The target was the SecY-interacting protein Syd from Bacillales, possibly a single domain of the full sequence; Syd is known for associating with SecY, the core of the bacterial protein-export channel. All structures and binding outcomes in these notes are computational predictions; none was measured in an experiment.

Target sequence: MRQYFLLRKKYADGGLDFLFKTPFNEDVDSFIYIGEVDEDDYIEWSPIEKTKYHEFTLLESSIKTKFHSSIIEYFNSYWFADLDGFFDDYYISLDSILPKVELESFRKTLQGYKNNHNNELENIPLGMEGNGLIVVVDNTDGTVKLEDYEKGTYVRLSKSLEDLITNLHLKRRN

The binder was a nanobody, numbered straight along its chain rather than by an antibody scheme.

Starting binder sequence: DVQLQASGGGSVQAGGSLRLSCVASQNILRFRDMGWYRQVPGSQRERVALISNTRTIYAGSVEGRFTISRDNAKNSIYLQMNNLKPEDSAVYYCRAVNFEGYWGQGTQVTVSS

Here is the predicted structure of the unmutated complex.
Amino acid sequence: MRQYFLLRKKYADGGLDFLFKTPFNEDVDSFIYIGEVDEDDYIEWSPIEKTKYHEFTLLESSIKTKFHSSIIEYFNSYWFADLDGFFDDYYISLDSILPKVELESFRKTLQGYKNNHNNELENIPLGMEGNGLIVVVDNTDGTVKLEDYEKGTYVRLSKSLEDLITNLHLKRRN
Amino acid sequence: DVQLQASGGGSVQAGGSLRLSCVASQNILRFRDMGWYRQVPGSQRERVALISNTRTIYAGSVEGRFTISRDNAKNSIYLQMNNLKPEDSAVYYCRAVNFEGYWGQGTQVTVSS
């Protein structure tokens, strides 16, 4: 994630004004926010490297699923509001890790996904693609796929979350 | 270039309903956030409603009366406005945000008592 946020800052310094602005959320612990809420209810944020490791053992026990290590690393790397960009022609938006709300948000996402997948978590939802495909991590091997739920089909996107994030671009023609 | 075209404004009696539409020139799932803002002349613009992939946010003054929605097939967002009040009279703007912010042209809403 560090290289991604360095790239994101480079693009923000180049004039993409909203890369570090997010809609203010009063339920989020404010240490990620910088300055004041603007007239449009946006606030600046900064990525913050996590120093406190969260154990997923209780969640894993409650849902009878052990997460692939790449999912646990995703949640334990940074606090951030946005992790989005282009991978080939796909616009990828990965789920935010916002302080105080990240685990409840993930629990809700997992429950919603299970409801549509026979109460199973063979794949773990972690984002959306710009045409409505679900970004999922294969919970067995950590590969990243795009799920078309309506067709029941998958397109392999990347070998891992780390590879996907490392190869995100912030302009379509990179 | 991103273009946003707002429509559906008009005049209505208090207690009435209107539905605003905003059509984007691009696939709306490529935006992080889309929303509706309103402005009365001489006042600051205020956010009325916002929709993203993960959440929906309403101003307290419209909660329970207004509903934001999106139709990805039509590249559109909507604002269903029910139980309109004279204080809802304003120019309504749609907005889309990804790495940059984009504004649509306003549509006038006038609510008569």

The site on the target mixed three kinds of surface. Acidic residues, Asp40, Asp41, Asp82 and Asp84, lay close to a greasy patch of Leu16, Phe18, Leu19, Phe86 and Leu170. Beside them ran a stretch with Pro23, Asn25, Tyr42, Met128 and Gly130. In the starting model, binder Arg32 paired with target Asp82, Arg45 and Arg95 with Asp40, and Arg47 with Asp41. Binder Phe99 sat in the greasy patch, while Leu50 covered Pro23 and Leu29 lay against Gly130. This design was the first parent; each candidate was compared with the parent of the moment.

### Candidate 1: L29P, L50F, V97A

L29P, L50F and V97A in the binder: likely a poorer binder than the parent. In the parent, Leu29 (CDR1) touched target Gly130, Leu50 (CDR2) covered Pro23, and Val97 (CDR3) lay against Phe18 and Tyr42. The model found no trustworthy placement for the variant, so its new contacts could not be read. Proline stiffens a loop and may have disturbed CDR1, but the three mutations came together and none could be singled out. The parent stayed.

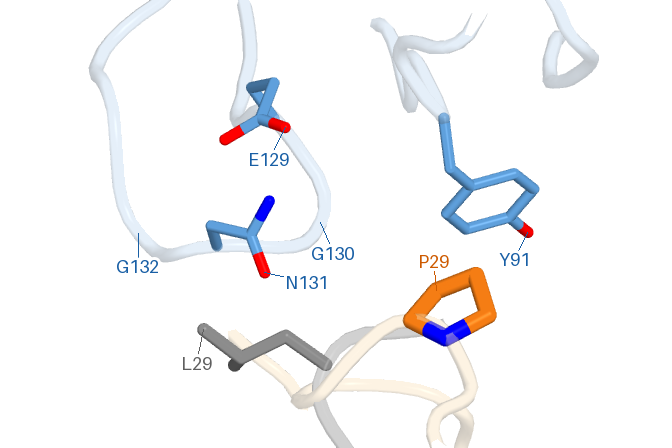
L29P in the binder, laid onto the earlier design's pose, with target residues Tyr91, Glu129, Gly130, Asn131 and Gly132; old side chain gray, new one orange, target residues blue. The close-ups each come from a single predicted structure, whose polar contacts are dashed; a bond that most other predictions lack is treated as absent in the text.

### Candidate 2: I28V

Flagging I28V — probably tighter than the parent. Ile28, in CDR1, had no lasting contact with the target. Val28 made only fleeting ones, with Gly130 and Asn131. Contacts that thin did not really explain the predicted gain. I28V was carried forward into the new parent.

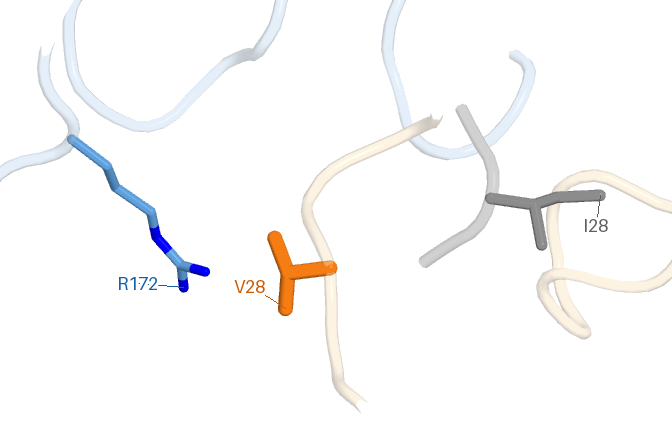
I28V in the binder, with the old binder laid onto the new pose, near target residue Arg172.

### Candidate 3: F99W

Logged F99W. Predicted affinity for the target: maintained. Phe99, in CDR3, sat against target Leu16, Leu19, Phe86 and Leu170, and its backbone hydrogen-bonded with that of Phe18. Trp99 kept all of this, reached Asp84, Gly85 and Lys171 as well, and added a hydrogen bond to Asp84. Both side chains are large and aromatic, which may be what this greasy patch mainly needed; the extra contacts brought no predicted gain. The parent kept Phe99.

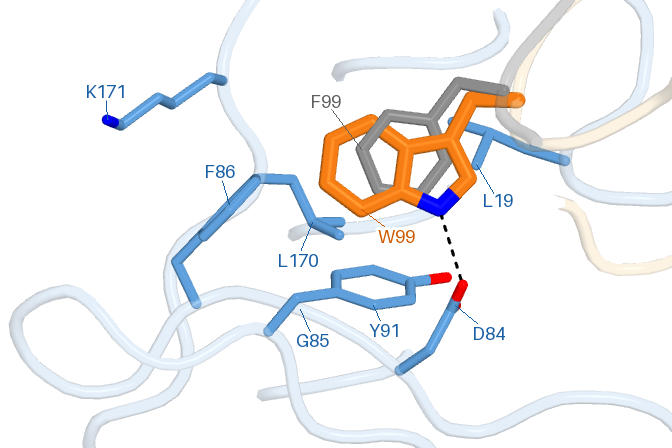
F99W in the binder, with target residues Leu19, Asp84, Gly85, Phe86, Tyr91, Leu170 and Lys171.

### Candidate 4: R55Q

R55Q in the binder: likely a better binder than the parent. Arg55, in CDR2, had only a passing contact with target Asn25. Gln55 hydrogen-bonded to Asn25 and also rested on Leu98. A neutral, polar side chain probably suited this uncharged spot better than a full positive charge. Elsewhere, Asp33 gained a hydrogen bond to Tyr42, while Arg32 lost one to the backbone of Lys21 and the backbone pairing between residue 99 and Phe18 disappeared. R55Q joined the parent.

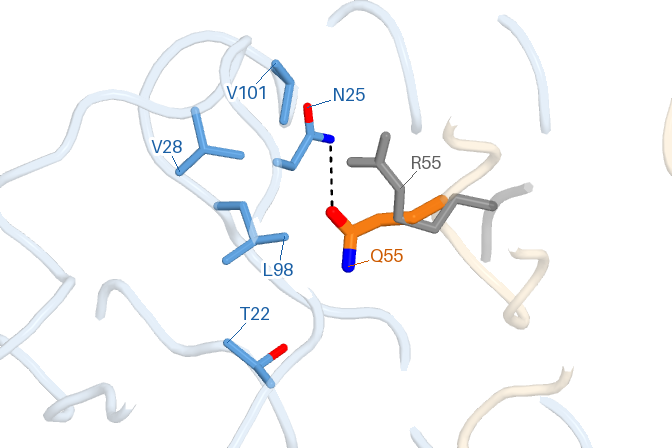
R55Q in the binder, with target residues Thr22, Asn25, Val28, Leu98 and Val101.

### Candidate 5: R30I, L50V, F99W

Flagging R30I, L50V and F99W — probably tighter than the parent. Residue 30, in CDR1, touched target Gly130 both as arginine and as isoleucine. Residue 50 covered Pro23 both as leucine and as the smaller valine. The visible change was at position 99: Phe99 had been touching only Leu19 in this parent, whereas Trp99 also met Leu16, Phe86 and Leu170. Binder Arg47 gained a salt bridge with Asp41, and Asn27 lost its contact with Asn131. Better filling of the greasy patch may have helped, but the three mutations arrived together and the gain could not be assigned to any one. All three went into the new parent.

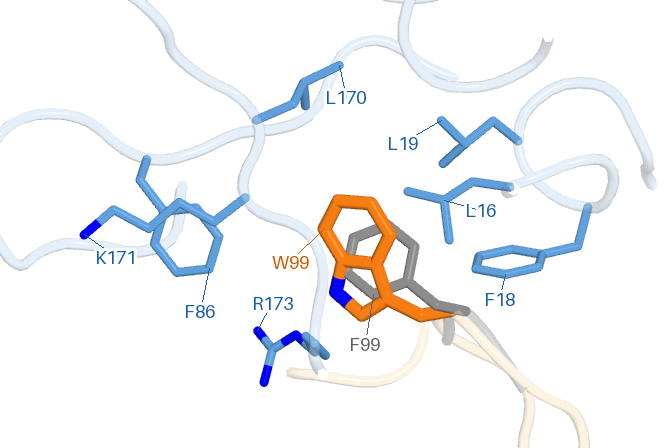
F99W in the binder, with target residues Leu16, Phe18, Leu19, Phe86, Leu170, Lys171 and Arg173.

### Candidate 6: L29F, D33E, R95G

Logged L29F, D33E and R95G. Predicted affinity for the target: much worsened. Leu29 had lain against target Met128, Gly130 and Gly132; Phe29 made only slight contact with Gly130 and Asn131. Glu33 kept the hydrogen bond to Tyr42 and the contact with Pro23. Arg95 had formed a salt bridge with Asp40, and Gly95 had no lasting contact at all. Losing a positive charge beside an acidic residue was a plausible cause, though the set did not isolate it. Tyr37 also let go of Asp40. The parent was unchanged.

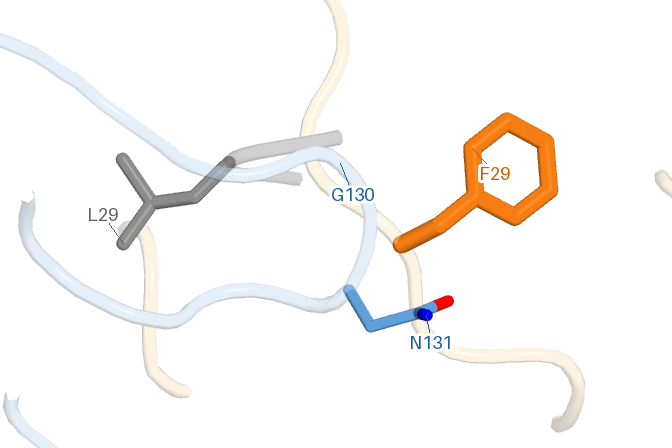
L29F in the binder, with the old binder laid onto the new pose, near target residues Gly130 and Asn131.

### Candidate 7: L29I

L29I in the binder: likely on par with the parent. Leu29 touched target Met128, Gly130 and Gly132, while Ile29 met Tyr91 instead. The two side chains are equally greasy and similar in size, so one set of modest contacts probably stood in for the other. The parent kept Leu29.

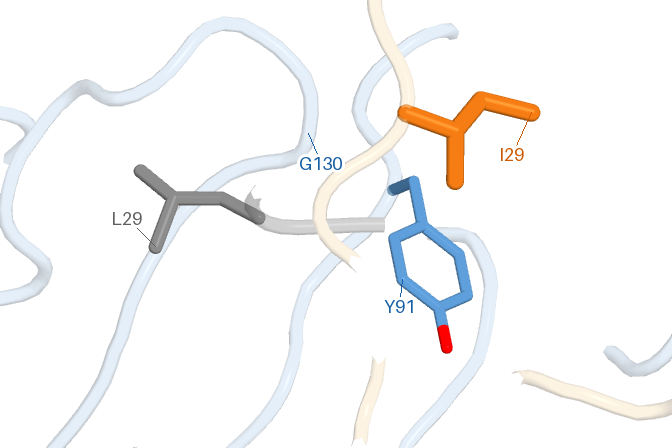
L29I in the binder, with the old binder laid onto the new pose, near target residues Tyr91 and Gly130.

### Candidate 8: I57S

Flagging I57S — probably much looser than the parent. Ile57, in CDR2, lay against target Asn25. With Ser57 the model no longer settled on a dependable placement, so no replacement contacts could be described. Serine is small and polar, and the loss of greasy bulk here was the likeliest reason. The parent kept Ile57.

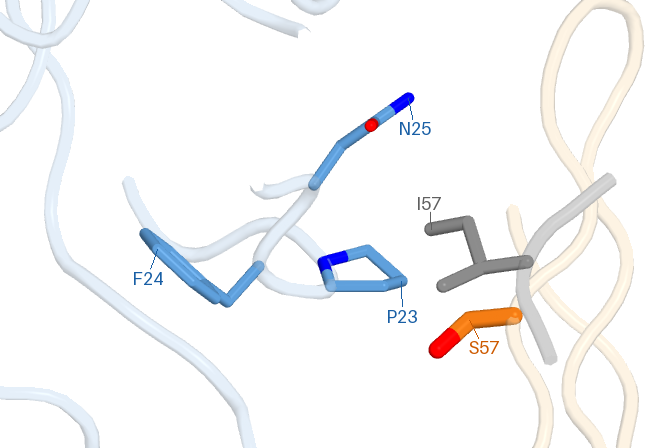
I57S in the binder, with target residues Pro23, Phe24 and Asn25.

### Candidate 9: W99F

Logged W99F. Predicted affinity for the target: maintained. Trp99 touched target Leu16, Leu19, Phe86 and Leu170; Phe99 kept all but Leu170. As with the change in the other direction, the two aromatic side chains seemed interchangeable, presumably because either fills the greasy patch. The parent kept Trp99.

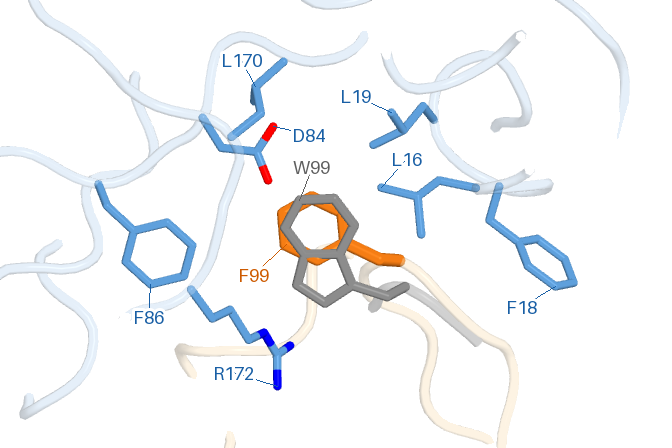
W99F in the binder, with target residues Leu16, Phe18, Leu19, Asp84, Phe86, Leu170 and Arg172.

### Candidate 10: V97I

V97I in the binder: likely a poorer binder than the parent. Val97, in CDR3, lay against target Tyr42, and the larger Ile97 added Phe18. Other contacts moved: Leu29 left Gly130, Asp33 no longer lay against Tyr42, and the backbone of Thr54 lost its hydrogen bond to Ser105, although Asn53 gained one to Ser93. The added bulk may have cost more around it than it earned locally. The parent kept Val97.

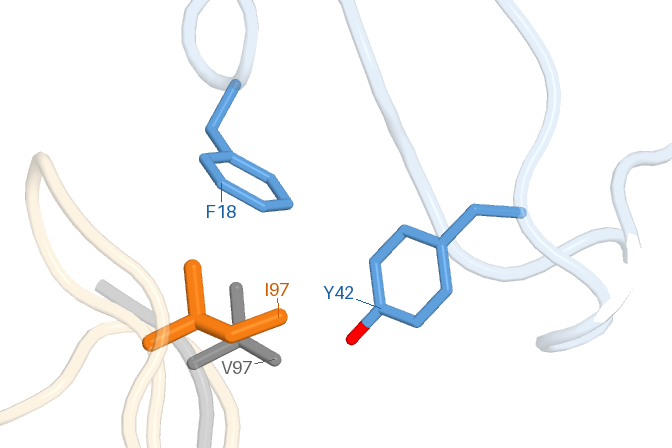
V97I in the binder, with target residues Phe18 and Tyr42.

### Candidate 11: V50W

Flagging V50W — probably much looser than the parent. Val50, in CDR2, covered target Pro23; Trp50 covered Pro23 and Tyr42. Meanwhile Arg32 lost its hydrogen bond to the backbone of Phe18, Asp33 lost Pro23, and Leu29 lost Gly130. Tryptophan was probably too large for this position, pushing neighbors out of place. The parent kept Val50.

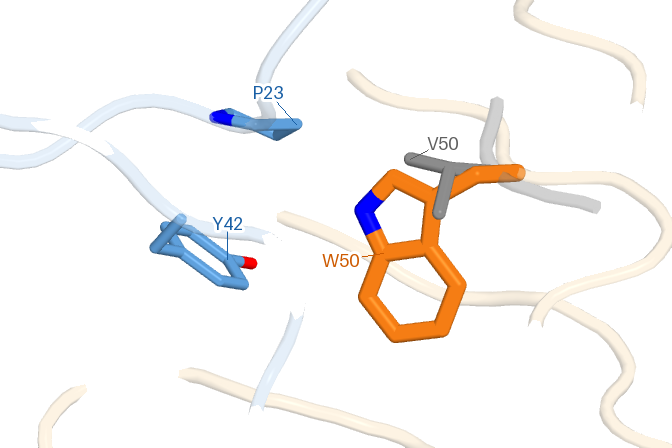
V50W in the binder, with target residues Pro23 and Tyr42.

### Candidate 12: T54V

Logged T54V. Predicted affinity for the target: maintained. Thr54, in CDR2, touched target Asp95, hydrogen-bonded to Ser96, and used its backbone to hydrogen-bond to Ser105. Val54 lost only the bond to Ser96, since valine has no hydroxyl. That bond appeared to contribute little. The parent kept Thr54.

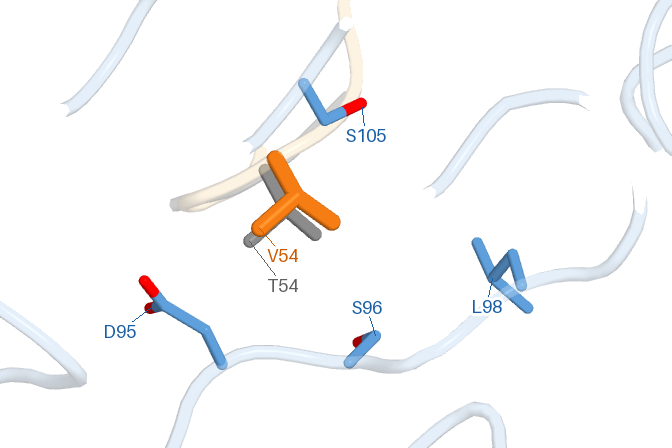
T54V in the binder, with target residues Asp95, Ser96, Leu98 and Ser105.

### Candidate 13: R32G

R32G in the binder: likely a much poorer binder than the parent. Arg32, in CDR1, formed a salt bridge with target Asp82 and hydrogen-bonded to the backbone of Phe18, despite the like charge of Arg8 nearby. Gly32 held on to nothing. The whole binder shifted, and Arg45 lost its salt bridge with Asp40. Removing the positive charge that answered Asp82 was the likely cause. The parent kept Arg32.

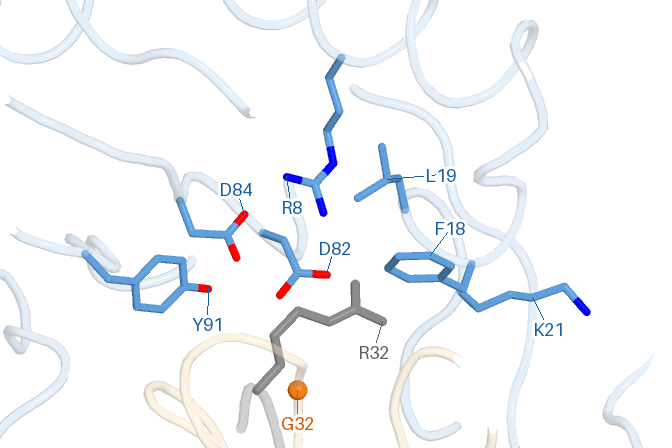
R32G in the binder, with target residues Arg8, Phe18, Leu19, Lys21, Asp82, Asp84 and Tyr91.

### Candidate 14: R32K

Flagging R32K — probably indistinguishable from the parent. Lys32 kept the salt bridge with target Asp82 and the uneasy closeness to Arg8, but gave up the hydrogen bond to the backbone of Phe18. Leu29 also lost Gly130. Positive charge seemed to matter more here than the exact side chain carrying it. The parent kept Arg32.

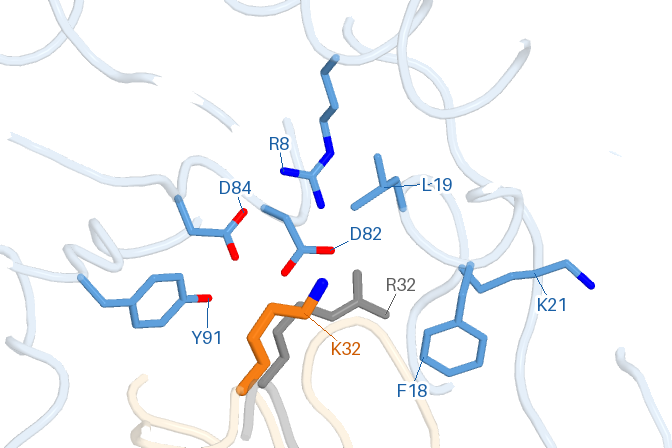
R32K in the binder, with target residues Arg8, Phe18, Leu19, Lys21, Asp82, Asp84 and Tyr91.

### Candidate 15: L29F

Logged L29F. Predicted affinity for the target: maintained. Leu29 had touched target Met128, Gly130 and Gly132, and Phe29 merely grazed Gly130. Arg95 also lost some of its contact with Asp40. The model charged nothing for these losses, which suggested that the contacts of residue 29 carried little weight. The parent kept Leu29.

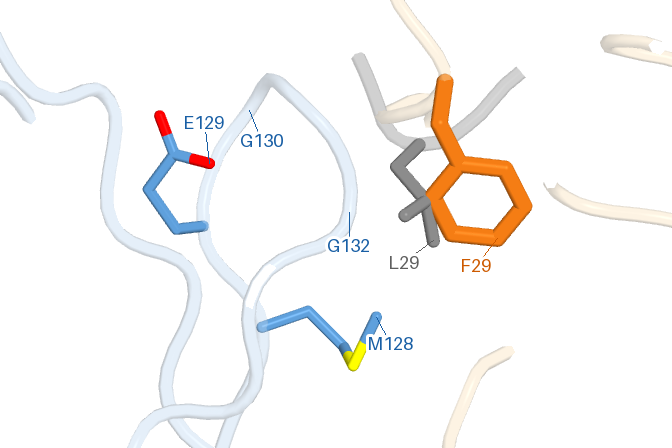
L29F in the binder, with target residues Met128, Glu129, Gly130 and Gly132.

### Candidate 16: L29T, D33L, N53R

L29T, D33L and N53R in the binder: likely a much poorer binder than the parent. Leu29 had lain against target Met128, Gly130 and Gly132, Asp33 had hydrogen-bonded to Tyr42 and touched Pro23, and Asn53 had rested on Met128. No reliable arrangement emerged for the variant. Leucine cannot replace the hydrogen bond of Asp33, which may have hurt, but the mutations were not separated. The parent stayed.

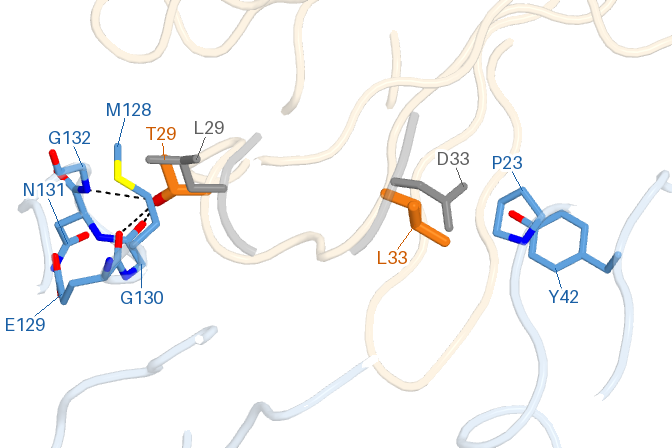
L29T and D33L in the binder, with target residues Pro23, Tyr42, Met128, Glu129, Gly130, Asn131 and Gly132.

### Candidate 17: D33M

Flagging D33M — probably much looser than the parent. Met33 still lay against target Pro23 and Tyr42, as Asp33 had, but the hydrogen bond to Tyr42 was gone. Leu29 lost Gly130, and Arg95 lost part of its contact with Asp40. With the local packing intact, the missing polar group was the likeliest reason. The parent kept Asp33.

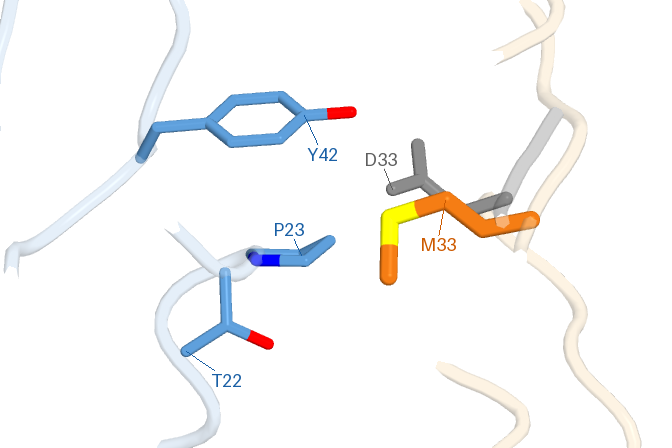
D33M in the binder, with target residues Thr22, Pro23 and Tyr42.

### Candidate 18: R32K, Q55E, R95P

Logged R32K, Q55E and R95P. Predicted affinity for the target: much worsened. In the parent, Arg32 paired with target Asp82, Gln55 hydrogen-bonded to Asn25 and touched Leu98, and Arg95 paired with Asp40. The variant had no placement worth trusting. R32K alone had been level, so suspicion fell on the other two, perhaps on the loss of positive charge opposite Asp40; the set could not tell them apart. The parent stayed.

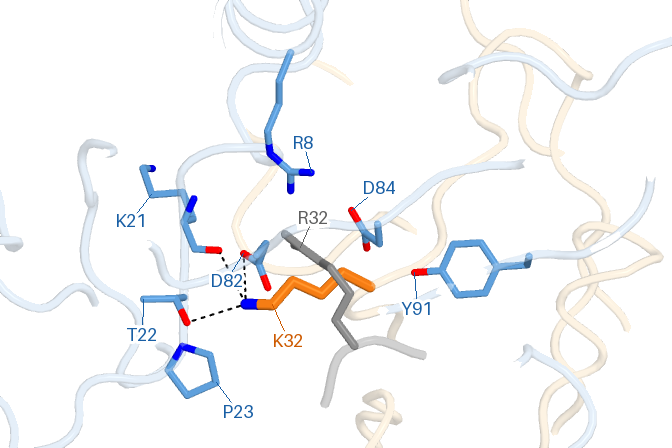
R32K in the binder, with target residues Arg8, Lys21, Thr22, Pro23, Asp82, Asp84 and Tyr91.

### The final design

The parent formed at Candidate 5 was the best overall, predicted to bind far better than the starting design. It carried I28V, R30I, L50V, R55Q and F99W.

Final binder sequence: DVQLQASGGGSVQAGGSLRLSCVASQNVLIFRDMGWYRQVPGSQRERVAVISNTQTIYAGSVEGRFTISRDNAKNSIYLQMNNLKPEDSAVYYCRAVNWEGYWGQGTQVTVSS

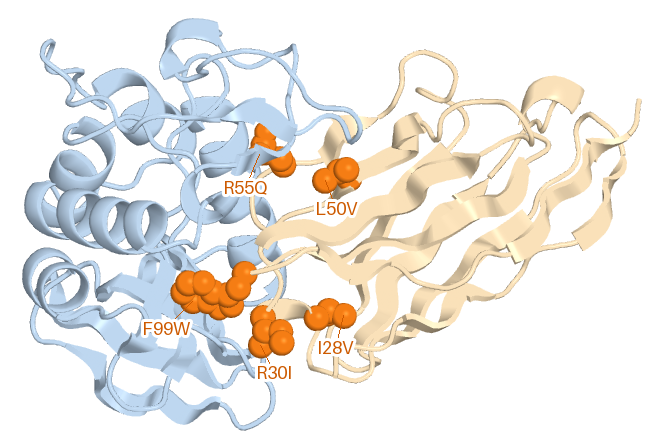
The whole final complex, target pale blue and binder pale orange, with the side chains that differ from the start shown as orange spheres.

### What this target wants from a binder

The predictions favored positive charge facing the target's acidic residues. Position 32 favored arginine or lysine opposite Asp82, and glycine there was heavily penalized. Arg95, opposite Asp40, looked worth keeping, although it was replaced only alongside other mutations. Arg45 and Arg47 made similar pairings with Asp40 and Asp41 but were never varied.

Position 99 favored a large aromatic side chain against Leu16, Leu19 and Phe86, with phenylalanine and tryptophan about equal. Position 33 favored aspartate, hydrogen-bonded to Tyr42; methionine filled the space but was predicted to be far worse. Position 57 favored a greasy side chain such as isoleucine over serine.

Size needed restraint around Pro23 and Tyr42. Valine served well at positions 50 and 97, while tryptophan at 50 and isoleucine at 97 were disfavored. At position 55, neutral glutamine beside Asn25 was preferred to arginine; glutamate remained doubtful, having been tried only in a group.

Positions 29 and 54 were forgiving: leucine, isoleucine and phenylalanine ranked level at 29, as did threonine and valine at 54. Proline and threonine at 29 appeared only in groups that fared badly, so they remained unresolved. The modelled gain from valine at 28 was not explained by its contacts. Above all, the predictions advised against giving up a charge pairing or the Asp33 hydrogen bond for more packing, because added contacts alone did not reliably bring a better predicted binder.